The target is an NAD(P)-binding domain-containing protein.

Target sequence: MTQLSKTFLVLGGTGGTGKHFITLALQDGQYVRALVRTPSKLPTEPSGNLEVVQGSITDDEVDTDRLVKGVDYVIAMLGDREAQETTKICTAFVKKLVPSMRKHGVKRFLYQAGALGRPYRGSLGVSLWAFRNIVARSYDGQHKDNEAVHDYLLTEANDIEWMIHRAGIGGDGPSKGRLERSKTTPNIGTFEDCAKYNYRTIMDESAVHTCDYSCYGK

Starting minibinder sequence: SDDDEEAEIFIEFFESFLEQAVSDDGRLDLLRATVDAMEAFARSNPDRADEVRALARDAVRRYREKHL

This is the structural model for those sequences.
Amino acid sequence: MTQLSKTFLVLGGTGGTGKHFITLALQDGQYVRALVRTPSKLPTEPSGNLEVVQGSITDDEVDTDRLVKGVDYVIAMLGDREAQETTKICTAFVKKLVPSMRKHGVKRFLYQAGALGRPYRGSLGVSLWAFRNIVARSYDGQHKDNEAVHDYLLTEANDIEWMIHRAGIGGDGPSKGRLERSKTTPNIGTFEDCAKYNYRTIMDESAVHTCDYSCYGK
Amino acid sequence: SDDDEEAEIFIEFFESFLEQAVSDDGRLDLLRATVDAMEAFARSNPDRADEVRALARDAVRRYREKHL
Repeated sequence: MTQLSKTFLVLGGTGGTGKHFITLALQDGQYVRALVRTPSKLPTEPSGNLEVVQGSITDDEVDTDRLVKGVDYVIAMLGDREAQETTKICTAFVKKLVPSMRKHGVKRFLYQAGALGRPYRGSLGVSLWAFRNIVARSYDGQHKDNEAVHDYLLTEANDIEWMIHRAGIGGDGPSKGRLERSKTTPNIGTFEDCAKYNYRTIMDESAVHTCDYSCYGK
Repeated sequence: SDDDEEAEIFIEFFESFLEQAVSDDGRLDLLRATVDAMEAFARSNPDRADEVRALARDAVRRYREKHL
């Protein structure tokens, strides 16, 4: 009530976390612009605050200037396991997006990366390392694309107020509690809990330039 | 301990990965098969082999404590 509404650019809004994020932002009186391949997958929204742009991050002709114009916050909750087997589609898109963000004075960017990418110049703890390489091998392209996004943002785009959520994404289901930012401890979050965490975190200046897990409090 | 925490993380991610498709009986069998694969993985990664073998041992024990 006492806060001016903000405009969010949402990428990946038809995914599990993305749908919850859009719903949460709209319920909180915000404006949302969503880039989606299949607009019918988004919920019907009566407020008129949802602008749908049909397209894909993989389109060579995607107009990133149009996407970011007038936007306060950018959030990406992306992934396409099959496409990422051969191509770093998320990194390629972020490299197109950042120049447009600079041009239009848009600074704040949350990228949900999953938990299984190694930290910059670091290594995973043994549990996630083993899980990645034995159980989640079919997602290796996704882990590598997410690593490349972080590497790019850190080394070439620190003028952008980026933050990376290394989410353990578990699926739909009732809330398990409140996720908090953690340098060391991952948990599996529900779509709803990850969306709530992303919504709080993108507006939290202390999270700028972090690449952390989320975990439930003890 | 750190070893206990690593096993808990592994099991949490493992169970989340498998919630989609398998019965409870199938989950234990698949965990055992995964643990068997961890020995081959350890042999292929000798610099972290002791960690992987400890994780494999601890994961089966903690899964049984949690579910059986």

All structures and effects on binding described here are computed predictions, not measurements.

Q: In the binder, S16 on helix 1 rests against target I188, while loop residue R48 touches target W129 and hydrogen-bonds to the backbone of target L124. What happens with S16Y and R48Y?

A: The pair is predicted to destabilize the complex severely, so the starting design remains the running best. The mutant has no reliable pose. Tyrosine may be too bulky at 16, or the arginine's hydrogen bond may be missed.

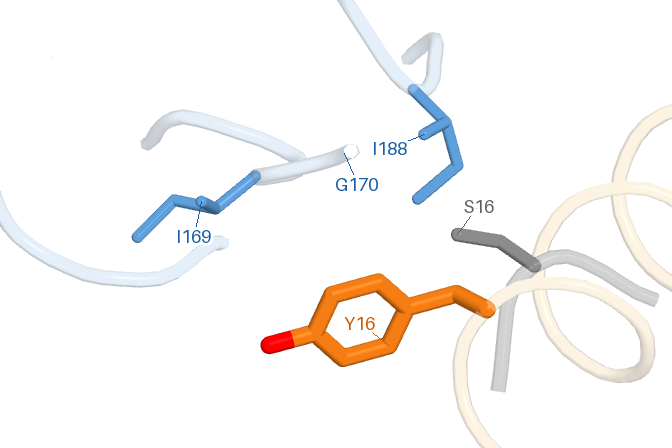
Binder mutation S16Y is shown near I169, G170 and I188, with the old side chain gray, the new one orange and target residues blue. Only one of the repeated predictions is pictured each time, with dashes for its possible hydrogen bonds; the text goes by what most predictions agree on, which may be fewer bonds.

Q: Binder F13, on helix 1, nestles among target A115, L128, F131, G168, P186 and I188. How does F13N fare together with R48S, which replaces the arginine beside target L124 and W129?

A: The modelled interaction gets far weaker, and both mutations are dropped. No dependable placement emerges. A small polar asparagine probably cannot fill this hydrophobic pocket, though losing R48 may also contribute.

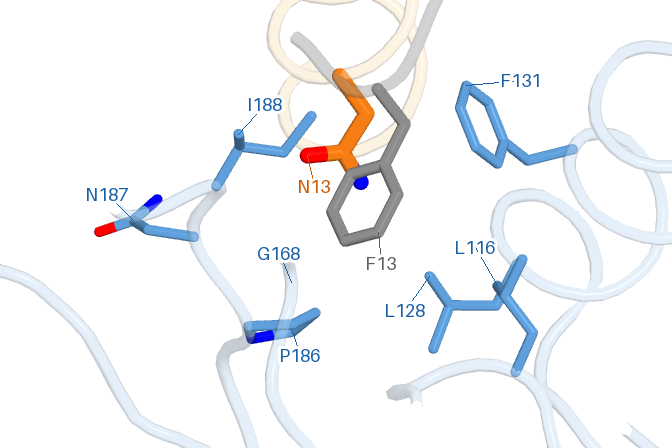
F13N is shown among target residues including L128, F131, P186 and I188.

Q: On binder helix 1, F10 touches target S127, A130 and F131, and E12 lies against target N187 and I188, hydrogen-bonding to both. What do F10M and E12Q do?

A: They are predicted to improve binding, and this mutant becomes the running best. M10 keeps S127 and F131, while Q12 keeps I188 and the bond to its backbone.

The pose also shifts. Binder F14 reaches target F131, binder S16 bonds to the backbone of target I169, and binder R27 approaches the likewise positive target R81. Binder E6 and I9 lose some contact around target V126 and S127. A flexible methionine and a neutral glutamine may let the helix settle better, but neither can be credited alone.

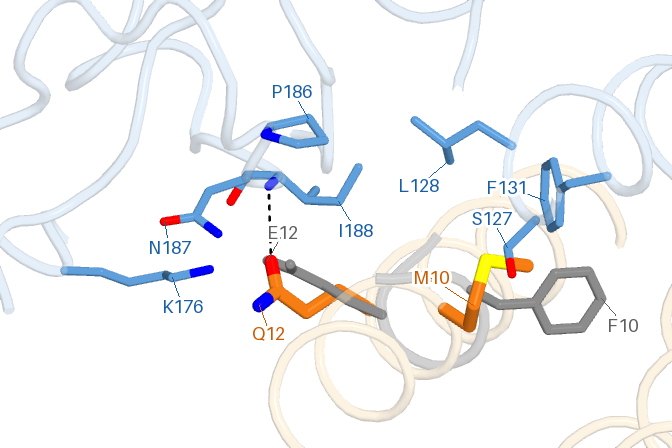
F10M and E12Q are shown with target residues including S127, F131, N187 and I188.

Q: Binder F13 now sits among target A115, L116, L128, F131, P186 and I188, and binder A37, on helix 2, grazes target I134 and V135. What follows from F13M with A37L?

A: A large loss of affinity is expected, and the running best stays. The mutant cannot be placed with confidence. Methionine is hydrophobic, but the pocket may need a broad, rigid ring. Leucine could also crowd position 37.

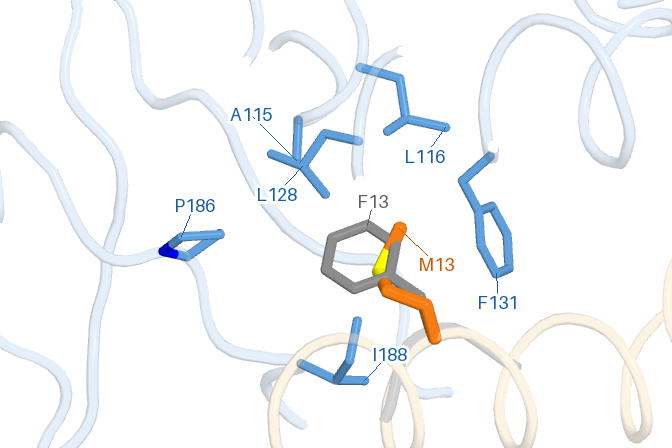
F13M is shown with target A115, L116, L128, F131, P186 and I188.

Q: Binder Q12 and S16 both touch target I188, and they hydrogen-bond to the target backbone at I188 and I169, respectively. What about Q12E with S16Y?

A: This combination is predicted to impair binding greatly and is discarded. E12 keeps the I188 contacts and regains a bond to target N187. Y16 lies against target I169, G170 and I188 but loses the serine's bond. Both mutants containing S16Y fare badly, suggesting limited room there, although the restored charge at 12 may matter too.

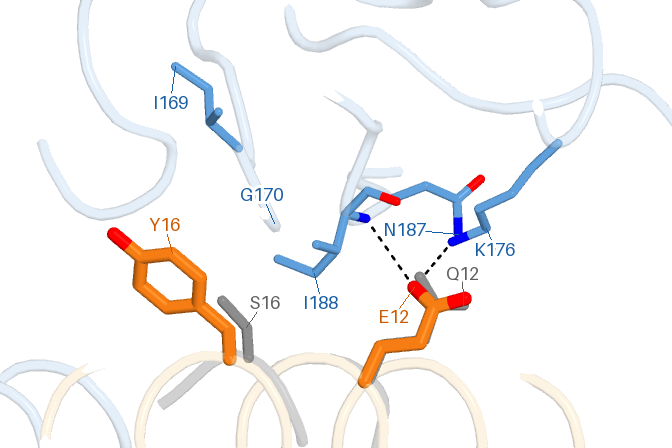
Q12E and S16Y are shown near target I169, G170, N187 and I188.

Q: Binder loop residue R27 touches target R81, despite their like charges, and hydrogen-bonds to target S138. What if R27W is combined with Q12L, which replaces the glutamine bonded to the backbone of target I188?

A: Predicted binding diminishes sharply, so neither is kept. W27 lies against target R81, S138 and Y139, while L12 only brushes target N187 and I188. Both hydrogen bonds are gone, and the new nonpolar contacts apparently do not compensate.

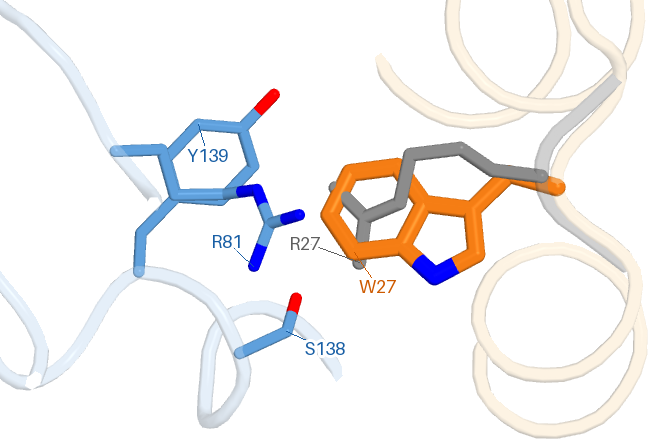
R27W is shown beside target R81, S138 and Y139.

Q: Binder Q20, on helix 1, makes only glancing contact with target Y139 and I169. What is the effect of Q20R alone?

A: It is expected to enhance affinity and joins the running best. R20 skims the same residues just as lightly, so the contacts do not explain the gain. Its longer reach or positive charge may help.

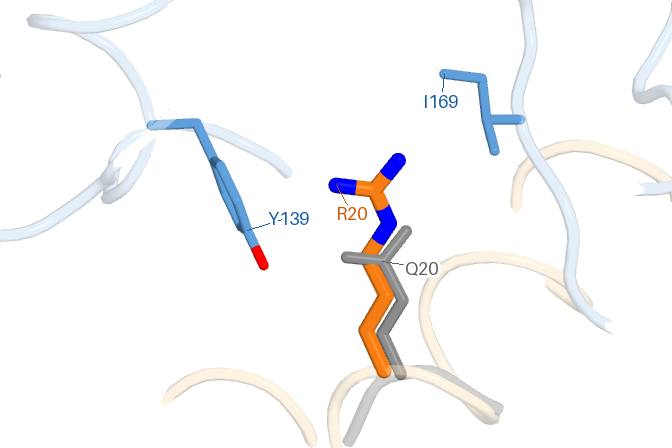
Q20R is shown near target Y139 and I169.

Q: Binder I9, on helix 1, leans on target P186. Does I9V make a difference?

A: Predicted binding is essentially unchanged, and I9 stays. Valine still touches P186, so the smaller branched side chain seems sufficient for this nonpolar contact.

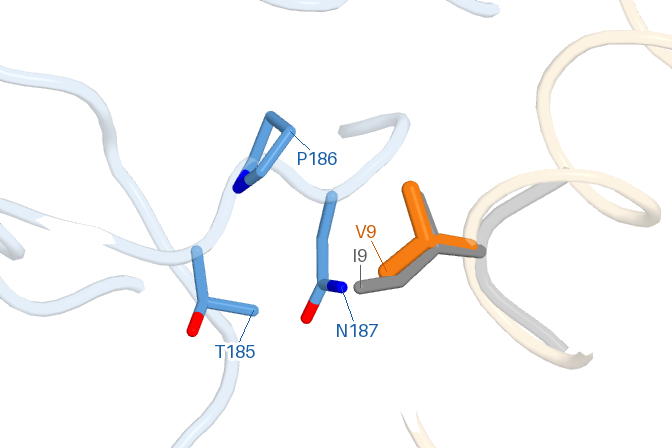
I9V is shown beside target T185, P186 and N187.

Q: Binder F14, on helix 1, rests on target F131, while binder D36, on helix 2, has no lasting target contact. What comes of F14H with D36N?

A: The pair is predicted to stabilize the complex, and both enter the running best. H14 still touches F131, and N36 has no consistent partner. Binder M10 gains target L128, while binder S16 loses its bond to target I169. A smaller, more polar ring may let the helix adjust, or removing a negative charge may help. The two effects cannot be separated.

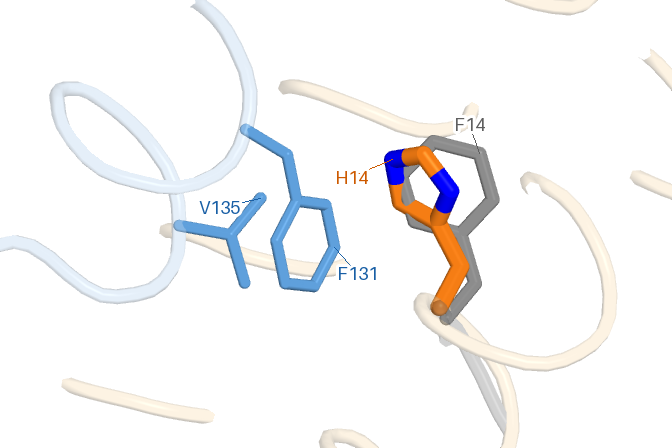
F14H is shown with target F131 and V135.

Q: In the running best, binder R20 now lies against target Y139 and hydrogen-bonds to the backbone of target I169. What does R20H do?

A: The modelled interaction gets weaker, so R20 is retained. Histidine makes only faint contact with either residue, although binder S16 recovers its bond to I169. Arginine outperforms both glutamine and histidine here, plausibly because it can reach along the tyrosine ring and still donate a hydrogen bond.

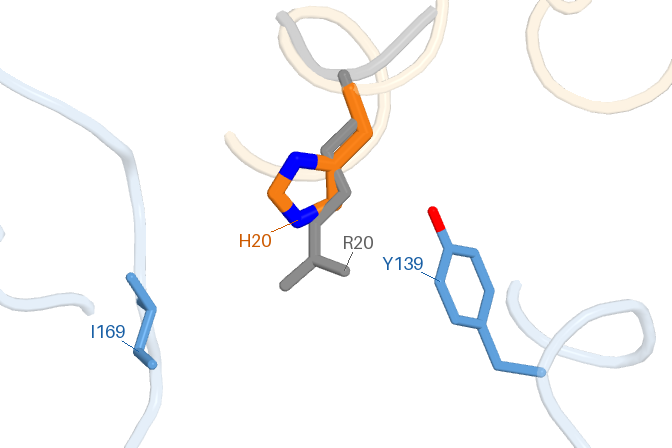
R20H is shown near target Y139 and I169.

Q: Binder S16 touches target I188, and binder A54, on helix 3, has no persistent target contact. How do S16A and A54G fare?

A: Expected affinity stays about level, and neither is adopted. A16 keeps the I188 contact, G54 gains no steady partner, and binder Q12 adds a bond to target N187. Small size seems to matter more at 16 than the hydroxyl does.

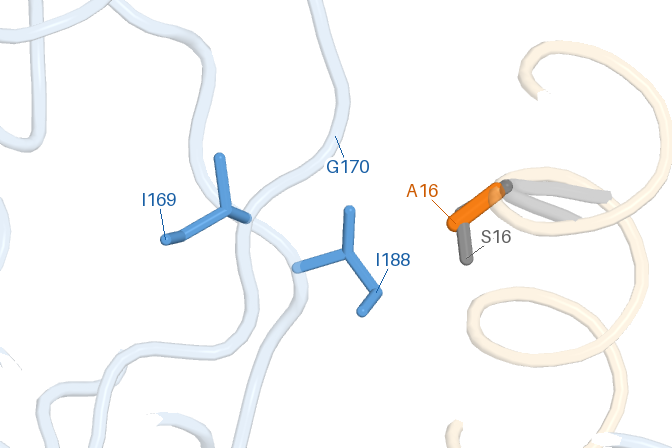
S16A is shown near target I169, G170 and I188.

Q: Binder F17, on helix 1, contacts target F131, V135, A136 and Y139. Binder R27 still touches target R81 and bonds to target S138. What happens with F17Y and R27D?

A: The complex is predicted to be about as stable as before, so the running best stands. Y17 keeps its neighbours and adds target L116, and binder L30 reaches target V135. D27 forms a salt bridge with R81 but gives up the S138 bond. That trade may roughly cancel out.

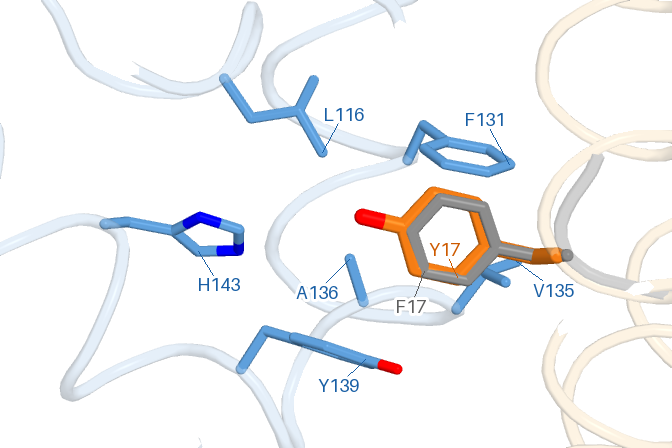
F17Y is shown among target residues including L116, F131, V135, A136 and Y139.

Q: Suppose F17Y, at the site lined by target F131, V135, A136 and Y139, comes with S23G, in a binder loop with no stable target contact. What then?

A: No clear change in binding is predicted, and neither is carried forward. Y17 touches the same residues as phenylalanine, and G23 finds no regular partner, which probably explains the similarity.

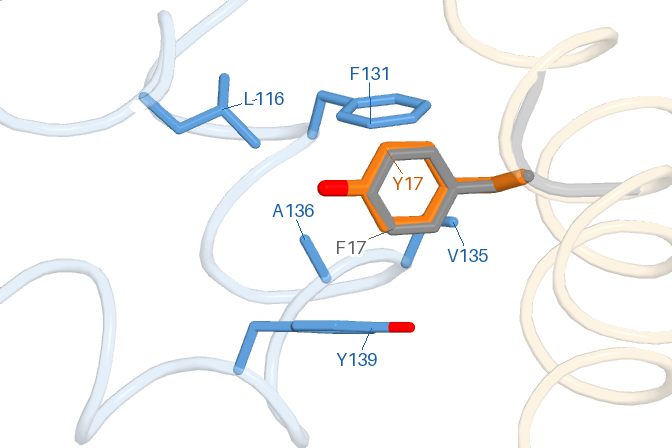
F17Y is shown with target L116, F131, V135, A136 and Y139.

Q: What does F17Y do by itself, replacing the binder ring that meets target F131, V135, A136 and Y139?

A: The modelled interaction holds steady, and F17 remains. The contacts are preserved, so the ring seems to do the work while the hydroxyl adds little. This also suggests that R27D and S23G are each nearly neutral alongside it.

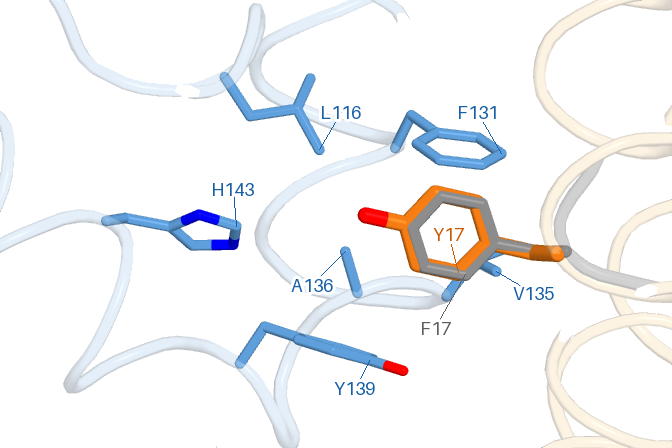
F17Y is shown near target residues including F131, V135, Y139 and H143.

Q: Binder S16 rests on target I188, next to binder F17 on target F131, V135, A136 and Y139. What results from S16A with F17Y?

A: Affinity is expected to stay much the same, and the running best is unchanged. A16 keeps I188, while Y17 keeps its neighbours and adds target I169. Both mutations appear to be tolerated, with no evident benefit from the added contact.

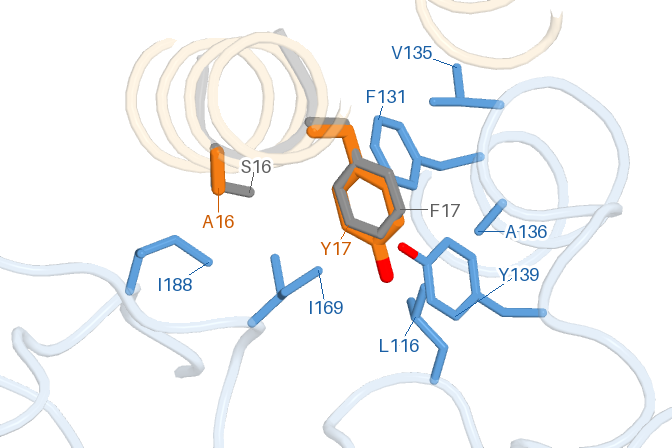
S16A and F17Y are shown with target residues including F131, Y139, I169 and I188.

The best design overall carries F10M, E12Q, F14H, Q20R and D36N. It is predicted to bind far better than the starting design, with a confidently modelled interface.

Final sequence: SDDDEEAEIMIQFHESFLERAVSDDGRLDLLRATVNAMEAFARSNPDRADEVRALARDAVRRYREKHL

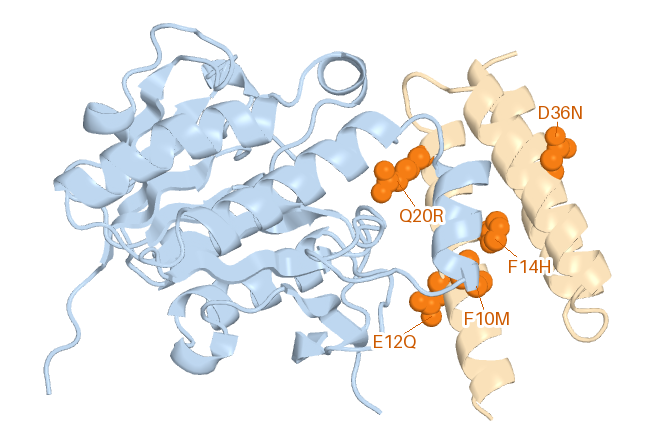
The whole final complex is shown with the target pale blue, the binder pale orange and the side chains that differ from the start as orange spheres.

The predictions favor a binder whose helix 1 carries the interface. At its centre, phenylalanine 13 fills the pocket formed by target A115, L116, L128, F131, P186 and I188. Binder M10, H14 and an aromatic ring at 17, either phenylalanine or tyrosine, gather around target F131. Isoleucine or valine at 9 covers target P186, and serine or alanine at 16 fits against target I188.

Polar contacts flank this core. The predictions favor glutamine at binder position 12, bonded to the backbone of target I188, and arginine at 20, reaching target Y139 and the backbone of I169. Binder E5 also forms a salt bridge with target K218, and binder E6 bonds to target S127, though neither is varied here.

The predictions argue against histidine at binder position 20. They also caution against replacing F13, placing tyrosine at 16, or making 12 and 27 both hydrophobic, although that evidence comes only from paired mutations. Extra contacts, even a salt bridge to target R81, do not guarantee better predicted binding.